The binder, an antibody Fv, covers a mostly helical surface near the N-terminus of a VRR-NUC domain-containing protein, where a hydrophobic patch lies between charged edges. All structures and binding effects here are computed from modelled interfaces, not measured.

Target: MTKSESDIQSLILIYVTSLPESFAFRMNTGVSNNDGRFTRYGIPGQPDIFMIYRGRFIGVEVKTKTGRQSEKQKQWQRNCERAGGIYILARSVDDVRDRLMSEGLL

Starting design: VH: EVQLVQSGAEVKKPGASVKVSCEASGYTFTDYVMNWVRQATGQGPEWMGWMDPDRGISGYAQKFQGRVTLTGDTSISTAYMELSSLRSEDTAVYYCARLRYRDEDGQVFHFELWGRGTLVTVSS VL: DIVMTQSPSILSASVGDRVTITCRASQTVNDELAWYQQKPAEAPKLLIYKASTLHSGVPSRFSGSGSGTEFTLTISSLQPDDFGIYYCQQYDQQPWNFGQGTKVEIK

Co-folded model of the target and the binder:
Amino acid sequence: MTKSESDIQSLILIYVTSLPESFAFRMNTGVSNNDGRFTRYGIPGQPDIFMIYRGRFIGVEVKTKTGRQSEKQKQWQRNCERAGGIYILARSVDDVRDRLMSEGLL
Amino acid sequence: EVQLVQSGAEVKKPGASVKVSCEASGYTFTDYVMNWVRQATGQGPEWMGWMDPDRGISGYAQKFQGRVTLTGDTSISTAYMELSSLRSEDTAVYYCARLRYRDEDGQVFHFELWGRGTLVTVSS
Amino acid sequence: DIVMTQSPSILSASVGDRVTITCRASQTVNDELAWYQQKPAEAPKLLIYKASTLHSGVPSRFSGSGSGTEFTLTISSLQPDDFGIYYCQQYDQQPWNFGQGTKVEIK
């Protein structure tokens, strides 16, 4: 019954994309290999899911029960919140729903 | 054997409600999200919504919001679709379908396991 | 809602023919597209997901291509078992809509 981090990400994505007029998508960092040339994508520390909902930018970082943010993730969070965005550290769909309610968006 | 076993055909009057069941076997019911899809004769399938039995939450296509309720009973590994205020246009075969949501190759939300369908006929 | 439009609605073909079915989305769905086959009185069966990935157990004569708004299902050499109705489905945004279908029938 233990769900992986990627399982939790997928379930959160199903939930947030079901909200009326939400715009949400998964954004992963990655490395591509073109004939031995490696290219990195994304911004270090960026959250797993980006969402715009009712005029608000919301970043959702997904962790398992015991997972912790890296220092790059903490810095990204600080930058996001300084700019007026919402950053959610989520271990389940419940964390996302609860935060949306506390922000008055549900 | 991994399978979804649906309840039998229903005949209903306009204005009534119907509740279709879908019993999961051969896999852990709470590990997957159940979906419901209906199909009227000669028409394409129409997605109705999803139900996550682990968290007890559901989401609905806007068209069905307010008339459909998707629930689950984890003690008997069974999902339910209830549709109220029935009209003749609701005559269709109703399928449950198990959602695959793995992210090995990115976002994957498709249905590889389906019930055989339940015909609901709404006639006066 | 994203509207999925298939063409043609009906396709008459003979065993051995190369068959091509097109699916158009009203807005980009990236590669979040699946193809299903449905035979009379049966539930749909998954053929292809993520636009081009063949589902386990599906014959290699089936292939998918496309991204964004235009997608194609190809059957390289039609077999008797391939007659039926084919549906595309996008799963990029809810509601996860299906196309109206393409019936492949004996010429």
């Amino acid at each position: 019954m233990t769900k992986s981090e990627s399982d939790i990400q997928s379930l959160i994505l199903i939930y947030v994309t079901s909200l009326p007029e939400s715009f949400a998508f998964r954004m992963n960092t990655g490395v591509s290999n073109n004939d031995g040339r490696f290219t990195r994508y994304g911004i270090p520390g960026q959250p797993d899911i980006f969402m715009i909902y009712r005029g608000r930018f919301i970043g959702v970082e997904v962790k398992t029960k015991t997972g912790r943010q890296s220092e790059k993730q903490k810095q990204w969070q600080r930058n996001c919140e300084r700019a007026g965005g919402i950053y959610i550290l989520a271990r389940s769909v419940d964390d996302v729903r609860d935060r949306l309610m506390s922000e008055g968006l549900l | 054997e991994v399978q979804l076993v649906q309840s039998g055909a229903e005949v209903k009057k306009p204005g009534a409600s119907v509740k279709v069941s879908c019993e999961a076997s051969g896999y852990t019911f709470t590990d997957y999200v159940m979906n419901w899809v209906r199909q009227a004769t000669g028409q394409g399938p129409e997605w109705m919504g999803w139900m996550d039995p682990d968290r007890g939450i559901s989401g609905y296509a806007q068209k069905f919001q307010g008339r459909v309720t998707l629930t689950g009973d984890t003690s008997i590994s069974t999902a339910y679709m209830e549709l109220s205020s029935l009209r003749s246009e609701d005559t269709a075969v109703y399928y449950c379908a198990r959602l695959r949501y793995r992210d090995e190759d990115g976002q994957v939300f498709h249905f590889e396991l389906w019930g055989r369908g339940t015909l609901v006929t709404v006639s006066s | 809602d994203i509207v999925m439009t298939q063409s043609p609605s009906i396709l008459s073909a003979s065993v051995g023919d190369r068959v091509t079915i097109t699916c158009r989305a009203s807005q980009t769905v990236n590669d979040e597209l699946a193809w299903y086959q449905q035979k009379p009185a049966e539930a749909p069966k998954l053929l292809i997901y993520k636009a081009s990935t063949l589902h386990s157990g599906v014959p290699s004569r089936f292939s998918g291509s496309g991204s964004g708004t235009e997608f194609t299902l190809t059957i390289s050499s039609l077999q008797p078992d391939d007659f039926g109705i084919y549906y595309c489905q996008q799963y990029d945004q809810q509601p996860w809509n299906f196309g109206q279908g393409t019936k492949v029938e004996i010429k």

Numbering runs sequentially along each chain. Binder residues are marked heavy or light; the rest belong to the target. Each trial modifies the running best and is compared with it.

## Trial 1

Q: Would you expect heavy Arg55→Asp/Ile57→Tyr to loosen the binder's hold?

A: No, the predicted hold tightens. In CDR-H2, heavy position 55 gives up its salt bridge to target Asp94 and only grazes Val93. Heavy Ile57 packed against Val93 alone; tyrosine also reaches Tyr15, Asp94 and Arg97, and hydrogen-bonds to Asp94. Heavy Arg102 gains a salt bridge to Asp7. The broad ring plausibly helps, though neither swap is tested alone. Both carry forward.

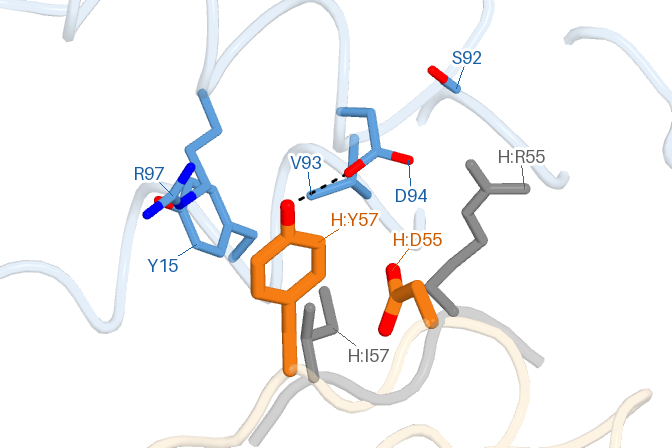
Heavy Arg55→Asp/Ile57→Tyr near target Tyr15, Val93, Asp94 and Arg97, with old side chains gray, new ones orange and target residues blue. These views use one predicted model apiece and draw its polar contacts as dashes; the text counts only contacts that most of the models share.

## Trial 2

Q: Would you keep heavy Gly59→Asp/Tyr101→His or drop it?

A: Drop it; predicted binding suffers badly. Heavy Gly59 brushed target Ser18, while heavy Tyr101, in CDR-H3, lay against Asp7, Ser10 and Leu11. The variant has no reliable pose, but smaller, more polar histidine may cover that helix less well.

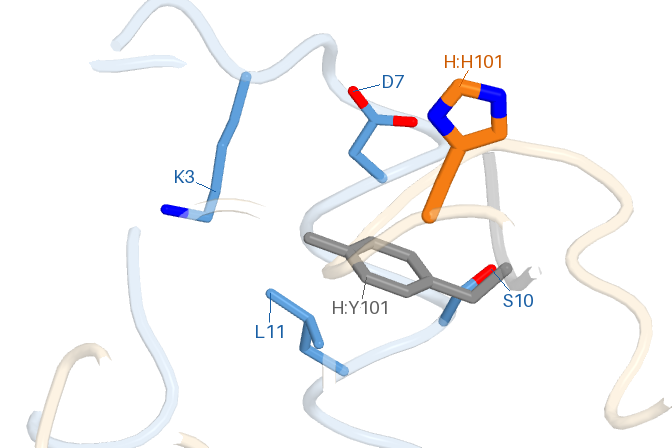
Heavy Tyr101→His, overlaid on the earlier pose, beside target Asp7, Ser10 and Leu11.

## Trial 3

Q: Say whether heavy Asp52→Glu/Tyr57→Val raises binding.

A: It doesn't; predicted binding falls sharply, and the placement becomes uncertain. Heavy Asp52 only skimmed target Leu11. Valine is probably too short to span Tyr15 to Arg97 as tyrosine did, and it cannot hydrogen-bond to Asp94.

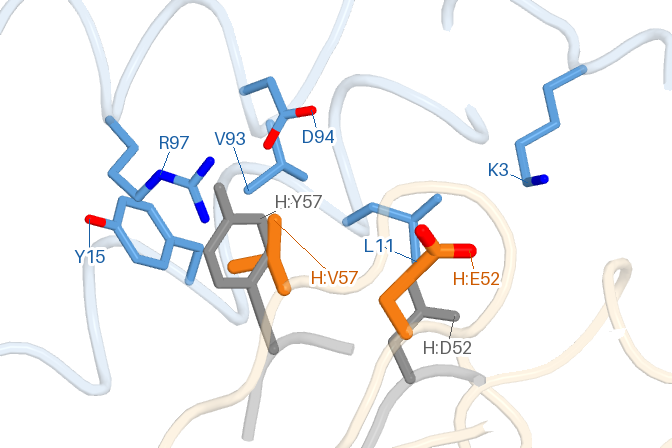
Heavy Asp52→Glu/Tyr57→Val near target Leu11, Tyr15, Val93 and Asp94.

## Trial 4

Q: Could heavy Asp55→Glu/Tyr57→Ile cost the binder some grip?

A: Yes, the modelled grip loosens greatly, and no dependable pose remains. Isoleucine worked at heavy 57 in the starting design, alongside heavy Arg55. Here neither side chain offers target Asp94 a partner, and the longer acid may repel it.

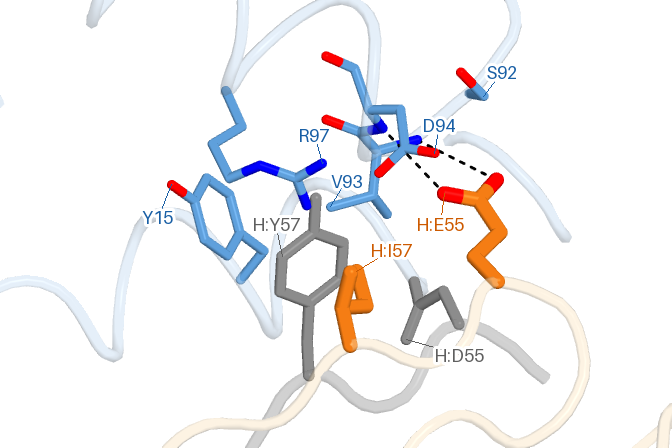
Heavy Asp55→Glu/Tyr57→Ile near target Val93, Asp94 and Arg97.

## Trial 5

Q: Would heavy Gly59→Arg/Gly106→Ser make the binder better?

A: Probably not; it looks far worse in prediction, with no settled pose. These glycines made only glancing contact with target Ser18 and Arg26, respectively. Added side chains might crowd the interface or strain the loops.

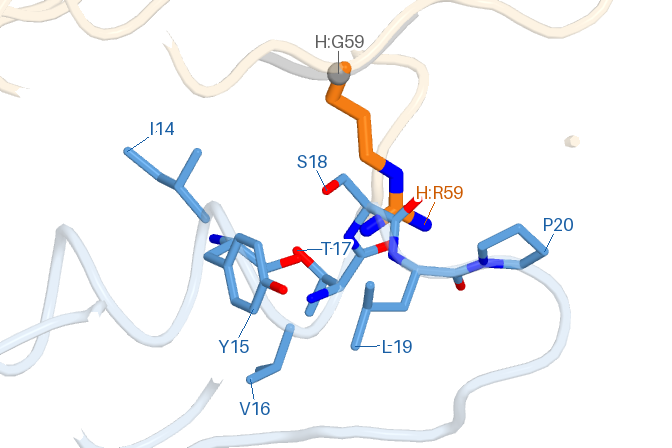
Heavy Gly59→Arg, overlaid on the earlier pose, near target Tyr15, Thr17 and Ser18.

## Trial 6

Q: Would you expect heavy Leu99→Gly with light Trp96→Arg to weaken the hold?

A: Yes, the computed hold weakens drastically, leaving the pose in doubt. Light Trp96, in CDR-L3, rested on target Ile14, which heavy Leu99 also grazed. A gap and a charge are probably poor neighbours for this hydrophobic residue.

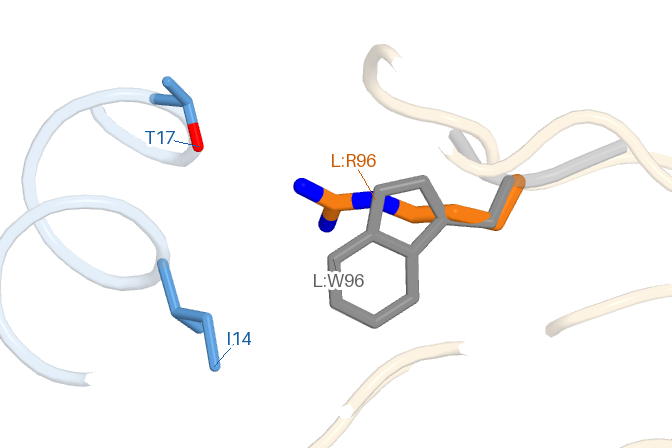
Light Trp96→Arg, overlaid on the earlier pose, beside target Ile14 and Thr17.

## Trial 7

Q: Is heavy Asp52→Trp/Phe109→Thr one to keep or drop?

A: Drop it; predicted binding is much poorer, and the binder cannot be placed with confidence. Heavy Phe109, in CDR-H3, covered target Ser10, Leu13 and Ile14. Threonine likely leaves that patch underfilled, while tryptophan may be too bulky beside Leu11.

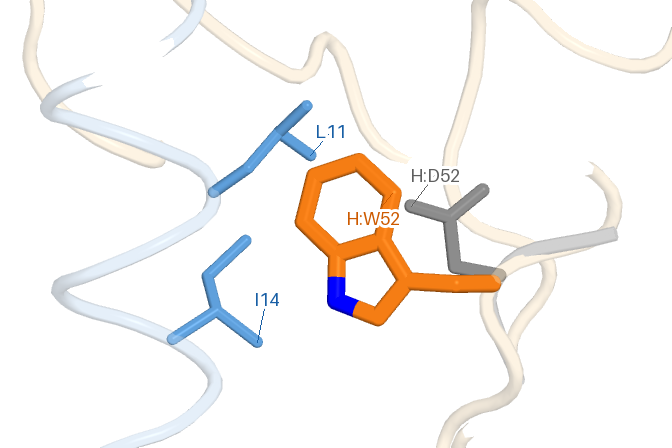
Heavy Asp52→Trp, overlaid on the earlier pose, near target Leu11 and Ile14.

## Trial 8

Q: Say whether heavy Asp54→Asn/Tyr57→His strengthens binding.

A: It doesn't; it lowers predicted binding. Heavy Asp54 formed a salt bridge with target Lys3, which neutral asparagine scarcely reaches. Histidine keeps the Asp94 hydrogen bond and packs against Val93 and Arg97, but no longer against Tyr15 or Asp94. Either loss could matter.

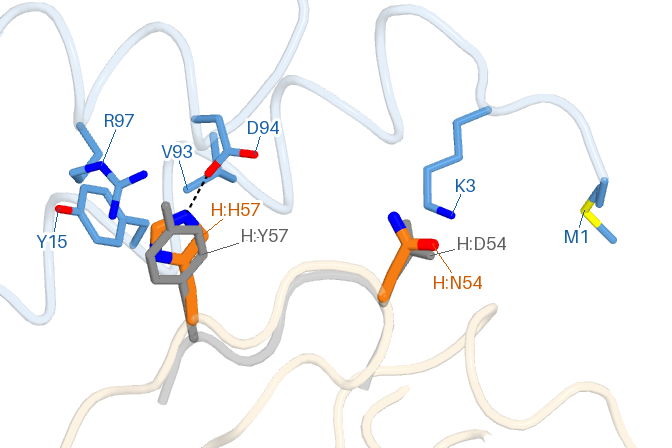
Heavy Asp54→Asn/Tyr57→His near target Lys3, Tyr15, Asp94 and Arg97.

## Trial 9

Q: Could heavy Asp31→Ser/Tyr57→Val reduce the grip?

A: Yes, the predicted grip slackens severely, without a credible pose. Heavy Asp31, in CDR-H1, had only marginal contact with target Met1. Valine at heavy 57 has now fared badly with two different partners, which casts suspicion on losing the ring.

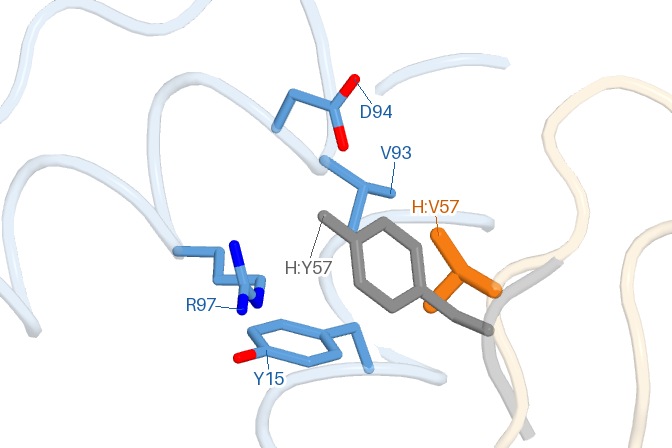
Heavy Tyr57→Val near target Tyr15, Val93, Asp94 and Arg97.

## Trial 10

Q: Would heavy Asp54→Ala/Gly106→Ser improve the binder?

A: Probably not; the prediction is much worse and the pose unresolved. Alanine cannot form a salt bridge with target Lys3. However, serine at heavy 106, near Arg26, also appeared in trial 5, so either swap may be responsible.

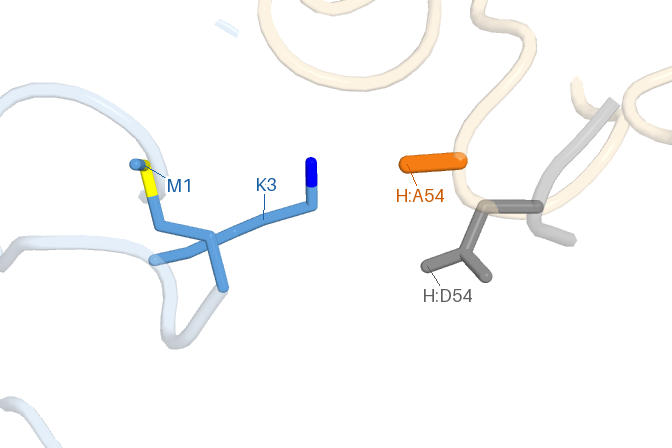
Heavy Asp54→Ala near target Met1 and Lys3.

## Trial 11

Q: Would you expect heavy Phe109→His with light Gln93→Ser to loosen the hold?

A: Yes, the modelled hold loosens a great deal, and no convincing pose emerges. Light Gln93 had no consistent target contact. Histidine keeps a ring at heavy 109 but may be too polar for Leu13 and Ile14.

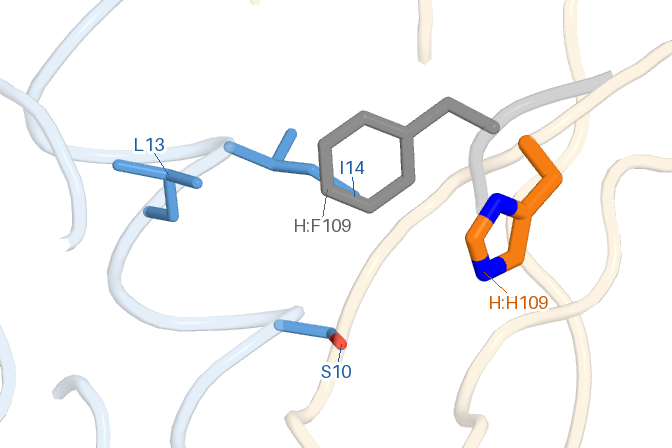
Heavy Phe109→His, overlaid on the earlier pose, beside target Ser10, Leu13 and Ile14.

## Trial 12

Q: Would you keep or drop heavy Tyr57→Asn/Phe109→Trp?

A: Drop it; computed binding deteriorates sharply, with no trustworthy placement. Asparagine likely lacks tyrosine's reach across target Tyr15 and Val93, and tryptophan may overfill the space by Ile14.

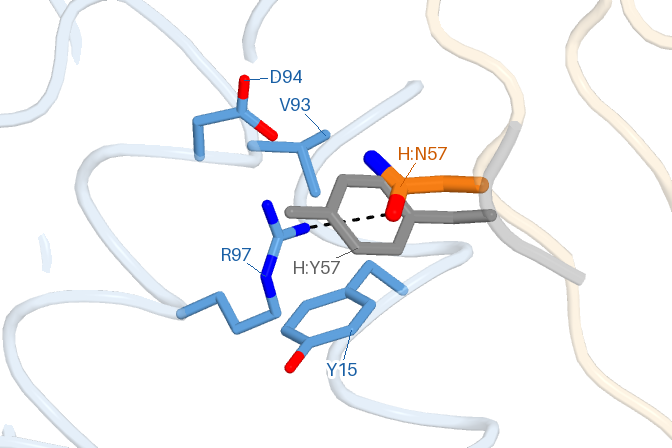
Heavy Tyr57→Asn near target Tyr15, Val93, Asp94 and Arg97.

## Trial 13

Q: Say whether heavy Asp55→Glu/Phe109→Met raises binding.

A: It doesn't; predicted binding drops steeply, and the pose is unclear. Methionine is hydrophobic but lacks phenylalanine's flat face, so shape may matter against target Ile14. Glutamate at heavy 55, also present in trial 4, is another suspect.

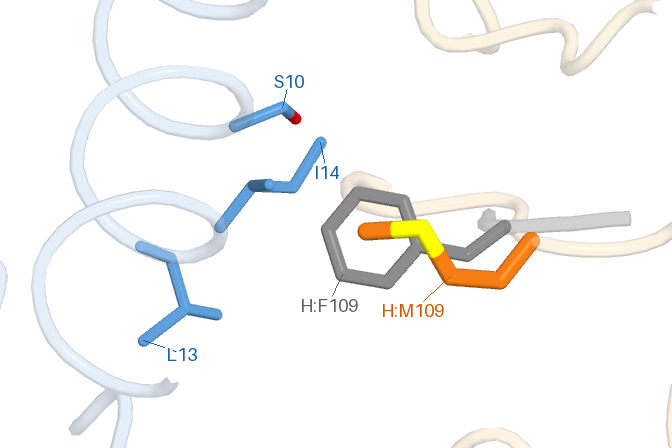
Heavy Phe109→Met beside target Ser10, Leu13 and Ile14.

## Trial 14

Q: Could heavy His110→Ser/Glu112→Asp cost some grip?

A: No, the predicted grip tightens. Neither CDR-H3 position steadily touches the target before or after, and heavy Phe109 even loses its packing against Leu13. The contacts do not explain the gain. Both swaps carry forward.

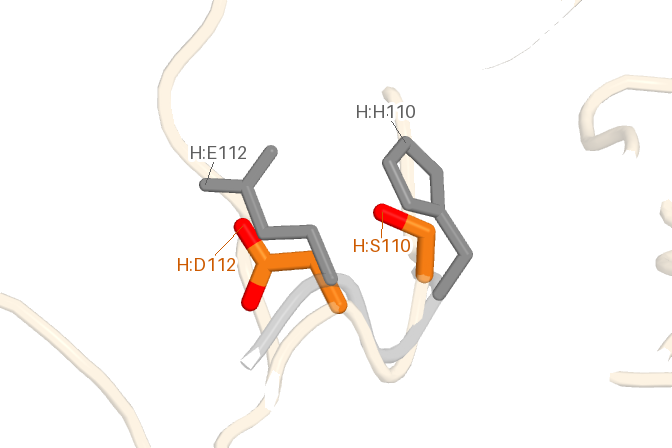
Heavy His110→Ser/Glu112→Asp, with no target residue close enough to draw.

## Trial 15

Q: Would heavy Asp103→Tyr/Gln107→Ile make the binder better?

A: Probably, yes; predicted binding improves. In the running best, heavy Gln107 hydrogen-bonded to target Gln9 and Arg26 and lay against Ser10 and Arg26. Isoleucine gives up those bonds and packs against Ser6, Gln9 and Arg26. Heavy 103, previously without steady contact, now brushes Ser6 and Asp7. Nonpolar packing, or removing an acid near Asp7, could explain the gain. Both swaps stay.

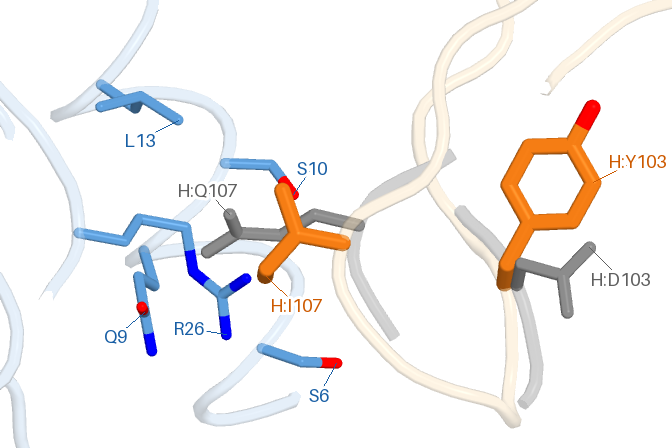
Heavy Asp103→Tyr/Gln107→Ile near target Ser6, Gln9 and Arg26.

## What the predictions favor

The best design combines trials 1, 14 and 15. Its modelled interface is confident, and it is predicted to bind far better than the start.

Final design: VH: EVQLVQSGAEVKKPGASVKVSCEASGYTFTDYVMNWVRQATGQGPEWMGWMDPDDGYSGYAQKFQGRVTLTGDTSISTAYMELSSLRSEDTAVYYCARLRYRYEDGIVFSFDLWGRGTLVTVSS VL: DIVMTQSPSILSASVGDRVTITCRASQTVNDELAWYQQKPAEAPKLLIYKASTLHSGVPSRFSGSGSGTEFTLTISSLQPDDFGIYYCQQYDQQPWNFGQGTKVEIK

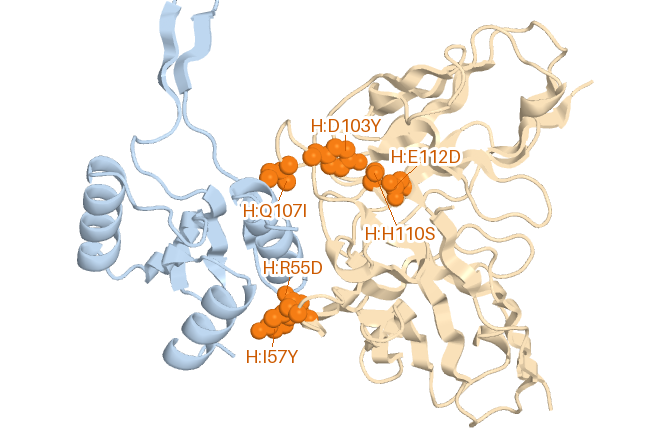
The final complex, with the target pale blue, the binder pale orange and side chains changed from the start as orange spheres.

The predictions favor aromatic cover for the target's helix: heavy Trp50, heavy Phe109 and light Trp96 around Ile14, and heavy Tyr101 over Leu11. Heavy 57 does best with tyrosine, which spans Tyr15, Val93 and Arg97 while hydrogen-bonding to Asp94.

At the edges, they favor complementary charges, with heavy Asp54 facing Lys3 and heavy Arg102 facing Asp7. Light Gln94 hydrogen-bonds to Thr17 and the Ile14 backbone, and nonpolar isoleucine suits heavy 107.

Since every swap came paired, the cautions are tentative: avoid shrinking heavy Tyr57 or Tyr101, replacing heavy Phe109, neutralizing heavy Asp54, lengthening heavy Asp55, enlarging heavy Asp52, Gly59 or Gly106, or putting charge against target Ile14.